Designing a minibinder against a DUF3343 domain-containing protein

The target is a DUF3343 domain-containing protein from Oceanirhabdus, and the sequence used here may be just one domain of it.

Target sequence: MDKIYLITFKNTHDAIKGESIANKKNVKVRVMPTPTKITKSCGISLEMNHENMLILKEEIKKEKMNINNIYLIKNGEYISSEIDNI

Starting binder, 85 residues: NPLGAVLASAADARKAALAIKDPQMRNFALDLIELIVFGPPEVIERPSADDYESDSEQDKREFREFLKEARKLAEPVIEYRKANQ

Predicted starting complex, target first:
Amino acid sequence: MDKIYLITFKNTHDAIKGESIANKKNVKVRVMPTPTKITKSCGISLEMNHENMLILKEEIKKEKMNINNIYLIKNGEYISSEIDNI
Amino acid sequence: NPLGAVLASAADARKAALAIKDPQMRNFALDLIELIVFGPPEVIERPSADDYESDSEQDKREFREFLKEARKLAEPVIEYRKANQ
Repeated sequence: MDKIYLITFKNTHDAIKGESIANKKNVKVRVMPTPTKITKSCGISLEMNHENMLILKEEIKKEKMNINNIYLIKNGEYISSEIDNI
Repeated sequence: NPLGAVLASAADARKAALAIKDPQMRNFALDLIELIVFGPPEVIERPSADDYESDSEQDKREFREFLKEARKLAEPVIEYRKANQ
């Protein structure tokens, strides 16, 4: 079973940069509406599998990609995930 | 005028986005316009009404109508970028 992650952003500017970085890294992402239960985030989120999340993890740690939160999607629930535990 | 074409198409997409009744999808649609204009134009091919969690066929129809307008942005954006090197 492949793990699926959702990355949220504080604002649209950060989401635009995040999508651009994913594109440049050939990381396959799905552009998704941010779930209503997730607050303090813009309406755009990025969804990807574990392999692709690991690639973006490095960009986030280098501070090239500014994010709000990372969630693991499991059984329709969004479980907050710490970047160092991925 | 390439910039004028982008602005006109963005206004049409914005009008369609504002017609969406569901606040989550309306906010997503408005943010998506910015992503198309300032990000890669091919991003518009990724979102789908079928990926939206709503079970409402009306919500899906409204978002599909928005996507029709939003997809028209790709060509003007590409042409504008060409004109500006």

The site combines helical target residues (T12, I16, E19, N23), strand residues (R30 to P33, I44) and loop residues (T34 to T36, C42, G43). The starting binder meets it mainly with its second helix, helped by the short third helix and a later loop.

Every structure and outcome here is a computational prediction, and none comes from an assay. Each step tests a mutation on the baseline, meaning the best design so far.

1. What does F38→Y, in the binder's second helix, do to predicted binding? Result: Predicted binding is weaker. F38 packs against target I16, whereas tyrosine only grazes it. Elsewhere, binder M25 loses contact with target P33, and binder R46 loses its salt bridge to target E19. These distant losses suggest that the added hydroxyl slightly shifts how this baseline sits on the target.

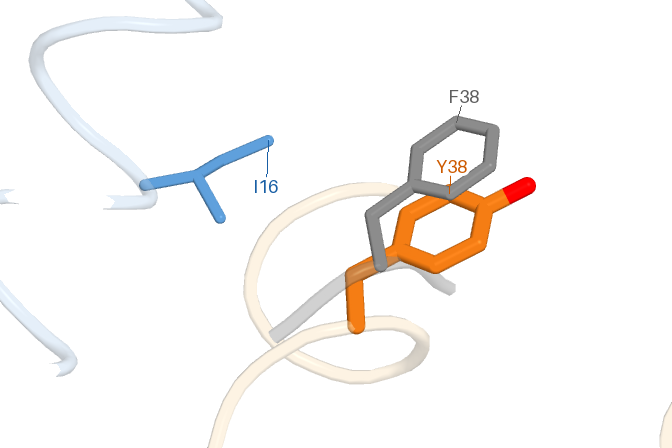
F38→Y beside target I16, with the old side chain in gray, the new one in orange and target residues in blue. Here and below, any dashes link polar atoms that lie close in one sampled model; only those that persist from model to model count as bonds in the text.

2. How does F28→L, in the same helix, compare with the baseline? Result: The calculation strongly disfavors it. F28 lies across target V31, M32, P33 and I44, and with leucine the binder can no longer be placed reliably. Leucine is also hydrophobic, so the likely problem is size and shape: a broad, flat ring can cover a patch that a smaller, branched side chain cannot.

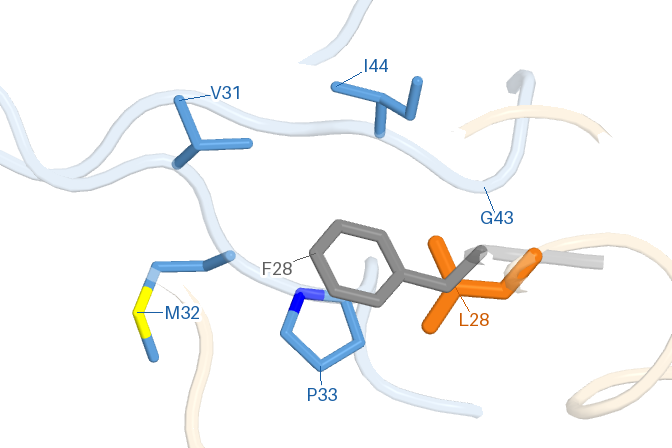
F28→L with target V31, M32, P33, G43 and I44.

3. What follows from D31→I, one turn further along the binder's helix? Result: Predicted affinity decreases sharply. D31 hydrogen-bonds to target T12 and the backbone of G43, while packing against T12 and I44. The isoleucine variant yields no trustworthy complex to inspect. Its side chain cannot accept hydrogen bonds, which probably accounts for the decline.

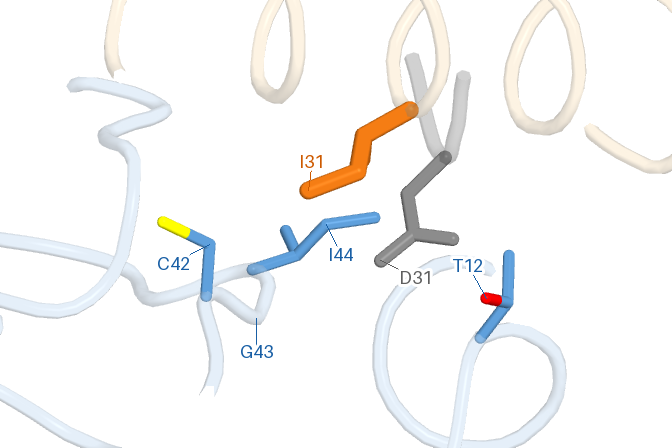
D31→I with target T12, C42, G43 and I44.

4. How does the binder fare with D51→A, in the loop after its third helix? Result: Predicted binding is essentially unchanged, and the baseline stays. Alanine gives up the salt bridge to target R30 but still packs against M32, while binder R46 gains a hydrogen bond to target N23. Either the salt bridge contributes little, as is common for solvent-exposed charge pairs, or the new bond offsets its loss.

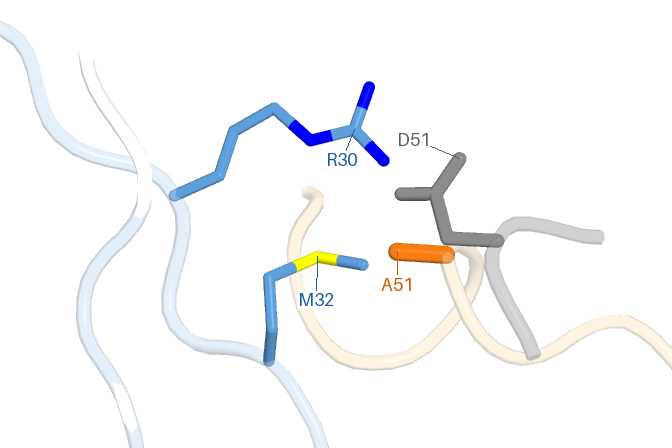
D51→A with target R30 and M32.

5. Where does L32→M, in the binder's second helix, leave the design? Result: It is inferior by the score. L32 only brushes target V31 and I44, and methionine keeps just the faint contact with I44. So small a difference explains little, although the more flexible methionine may support the helix's packing less well.

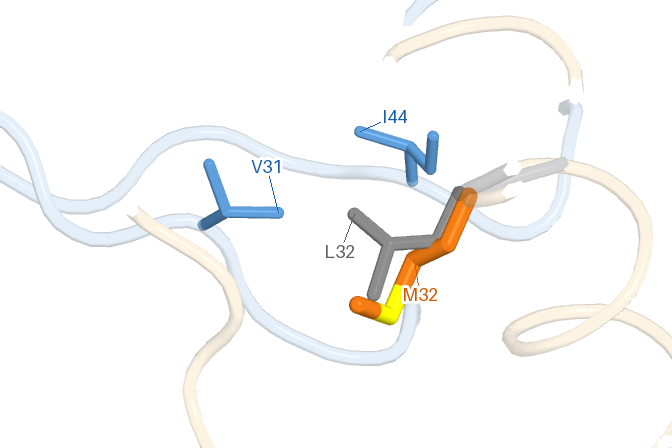
L32→M with target V31 and I44.

6. What is the effect of P47→M, just past the binder's third helix? Result: Predicted binding is much stronger, and this design becomes the baseline. Proline and methionine alike make only slight contact with target V31, and binder D51 stops packing against target M32, so the contacts do not account for the gain. One possibility is that a flexible, unbranched residue lets the loop settle more comfortably.

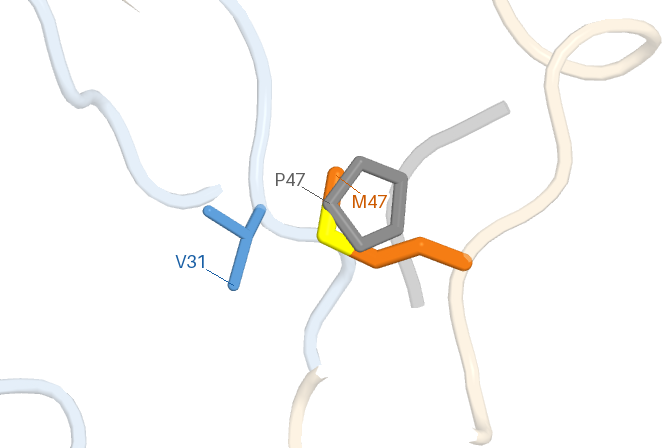
P47→M beside target V31.

7. With M47 in place, what does G39→M do at the end of the binder's second helix? Result: It is predicted to weaken binding greatly. G39 sits just within reach of target I16 and S20, but methionine finds no lasting contact there. Meanwhile binder L35 comes away from target E19 and V31. Glycine has no side chain and tolerates unusual backbone angles, so replacing it may crowd the site or distort the turn out of the helix.

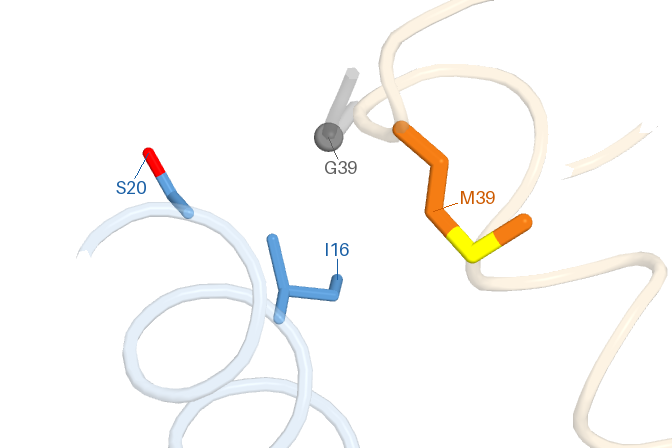
G39→M with target I16 and S20.

8. How does D31→I fare on the baseline carrying M47? Result: Predicted affinity decreases. This time there is a complex to read: isoleucine packs against target G43 and I44, but the hydrogen bonds to T12 and the G43 backbone are gone. Binder L35 also loses contact with target I44. Together with step 3, this suggests that nonpolar packing cannot replace the polar anchoring of aspartate.

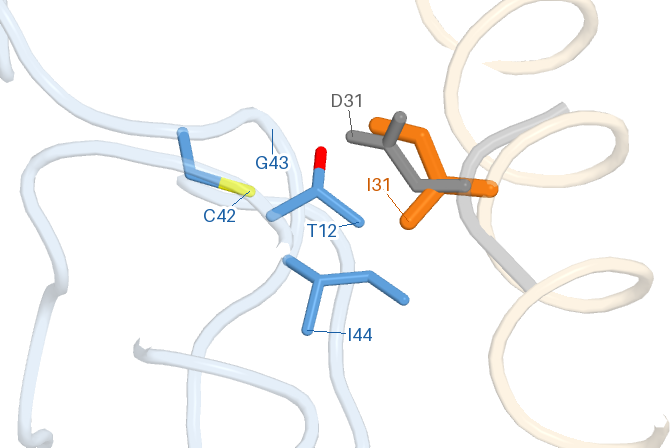
D31→I on the M47 baseline, with target T12, C42, G43 and I44.

9. And how does F28→L fare on that same baseline? Result: Predicted binding is far weaker. As in step 2, removing the ring from target V31, M32, P33 and I44 leaves the binder's position uncertain. The same outcome on two baselines supports reading F28 as a central anchor.

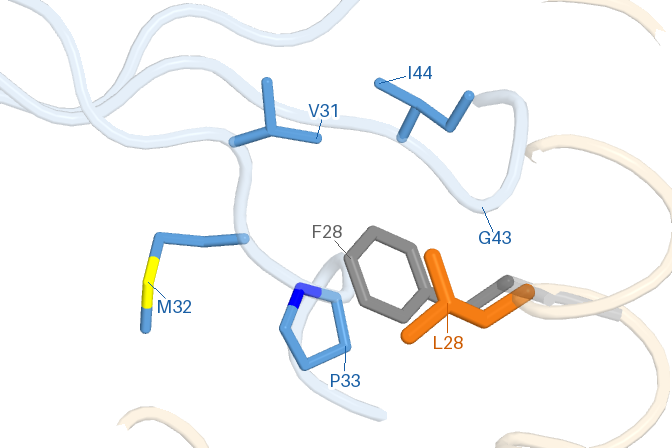
F28→L on the M47 baseline, with target V31, M32, P33, G43 and I44.

10. What happens with M47→F in the binder's loop? Result: The design is far inferior by the score. Phenylalanine packs against target V31, which methionine only skims, but binder F38 loses its packing on target I16. Closer contact at position 47 is therefore no guarantee of improvement. Proline and phenylalanine both trail methionine, perhaps because their rigid rings adapt less readily to this spot.

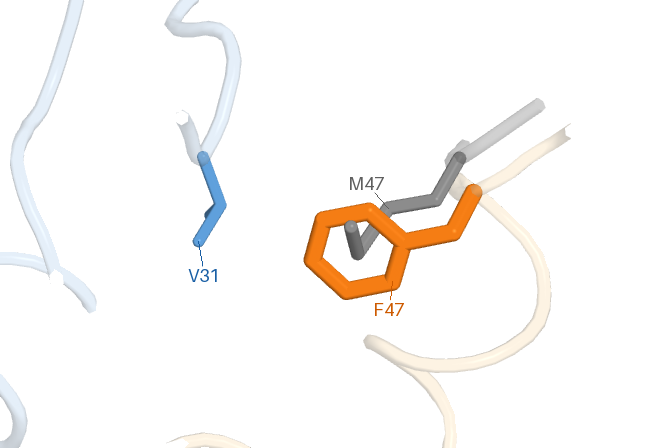
M47→F beside target V31.

11. What does P40→S do in the link between the binder's second and third helices? Result: Predicted affinity increases, and S40 joins M47 in the baseline. Proline packs against target E19, S20 and N23, whereas serine hydrogen-bonds to E19 and N23. This stretch of the target's helix is polar, so a small hydroxyl-bearing residue plausibly suits it better than a nonpolar ring. The gain comes even though binder F38 no longer packs against target I16.

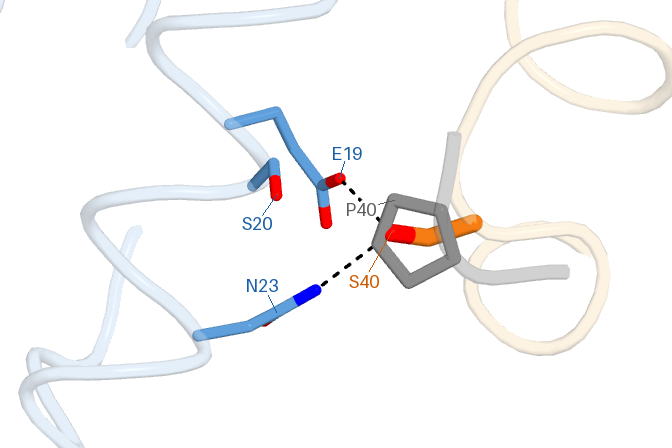
P40→S with target E19, S20 and N23.

12. How does E53→P, in the loop after the binder's third helix, affect the prediction? Result: The calculation has no real preference, so E53 stays. Neither residue keeps up any contact with the target. The loop appears to tolerate losing a charge and gaining a backbone constraint here.

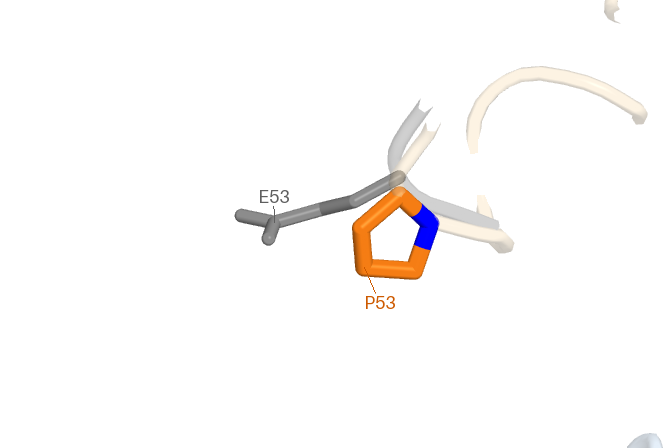
E53→P, with no target residue close enough to be drawn.

13. What comes of V43→T in the binder's third helix? Result: Predicted affinity holds about level, and V43 is kept. Threonine resembles valine in shape and preserves the packing on target V31, while adding packing and a hydrogen bond to E19. However, binder L35 loses its contact with target V31, so the gain and loss may cancel.

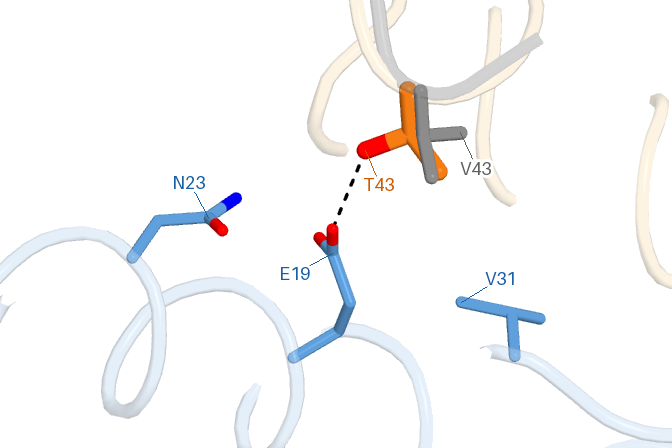
V43→T with target E19, N23 and V31.

14. How does the baseline respond to G39→F at the end of the binder's second helix? Result: The mutation is heavily disfavored by the calculation. Glycine scarcely reaches target I16, while phenylalanine packs against T12, H13 and I16. In exchange, binder D31 loses its hydrogen bond to target T12, and binder L35 leaves target E19 and V31. Methionine cost L35 the same contacts in step 7, suggesting that a large residue here unseats the helix whether or not it finds contacts of its own.

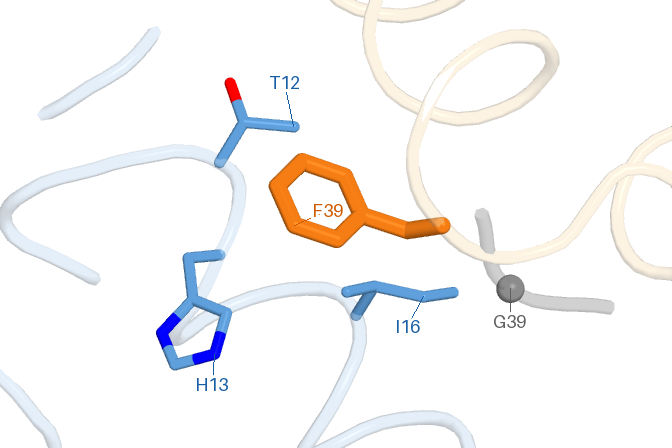
G39→F with target T12, H13 and I16.

15. What does F38→Y do in a binder carrying S40 and M47? Result: Predicted binding is about the same, and F38 remains. Both rings only graze target I16. In step 1, phenylalanine had real packing to lose, whereas here it has already loosened, which may explain why the same mutation has a different outcome.

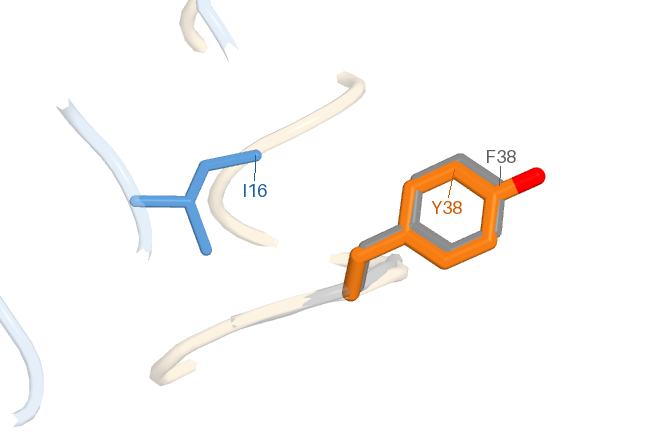
F38→Y on the S40 and M47 baseline, beside target I16.

16. What is the effect of A10→R in the binder's first helix? Result: The two designs are comparable by the score, and A10 is retained. Neither side chain engages the target in a sustained way, so the added positive charge seems to have no partner across the interface.

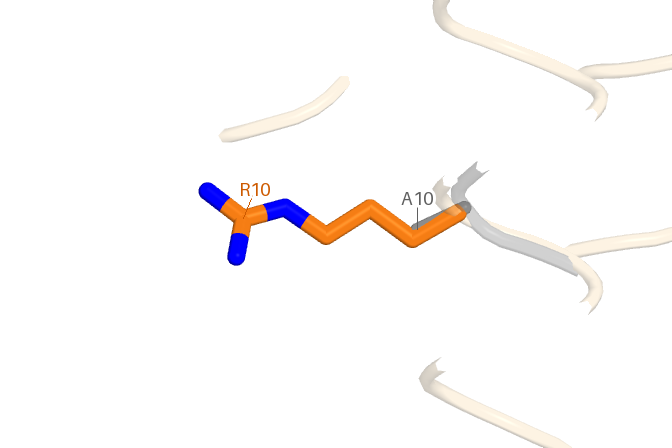
A10→R, with no target residue close enough to be drawn.

The best design overall is the one from step 11, carrying P47→M and P40→S. Its predicted binding is much stronger than that of the starting binder, and its interface is modelled with confidence.

Final binder: NPLGAVLASAADARKAALAIKDPQMRNFALDLIELIVFGSPEVIERMSADDYESDSEQDKREFREFLKEARKLAEPVIEYRKANQ

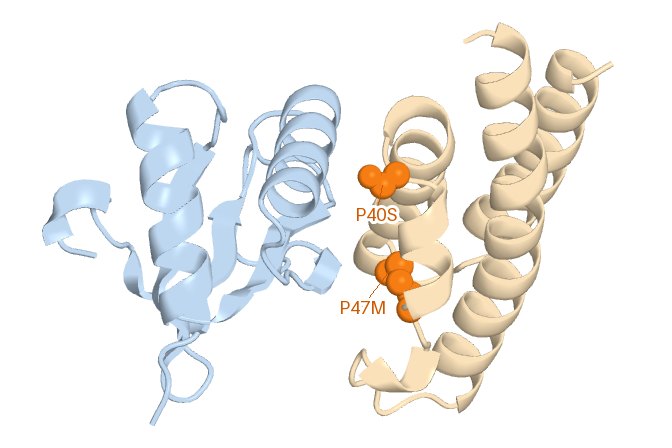
The whole final complex, with the target in pale blue, the binder in pale orange and the side chains that differ from the start as orange spheres.

What does this target want from a binder? The predictions favor a helix with an aromatic ring at binder position 28, covering target V31, M32, P33 and I44. Beside it they favor aspartate at 31, hydrogen-bonding to target T12 and the G43 backbone. Binder L35 adds aliphatic packing against target I16, E19, V31 and I44.

Around this core, binder Q24 hydrogen-bonds to the backbone of target T34, M25 rests on target P33, and E34 rests on target T12. Binder Y52 packs against target M32 and P33 and hydrogen-bonds to the V31 backbone. These positions, like 35, were never varied, so their roles are read from the model alone.

Toward the edges, the predictions favor a small polar serine at binder position 40, facing target E19 and N23. They also favor glycine at 39, leucine over methionine at 32, and methionine over proline or phenylalanine at 47. The mutations tried at 10, 43, 51 and 53 make little difference, and the preference at 38 depends on the baseline. The changes to avoid are shrinking the ring at 28 to leucine, making 31 nonpolar, and adding bulk at 39 or an aromatic ring at 47, where extra contact comes at the expense of the second helix's fit.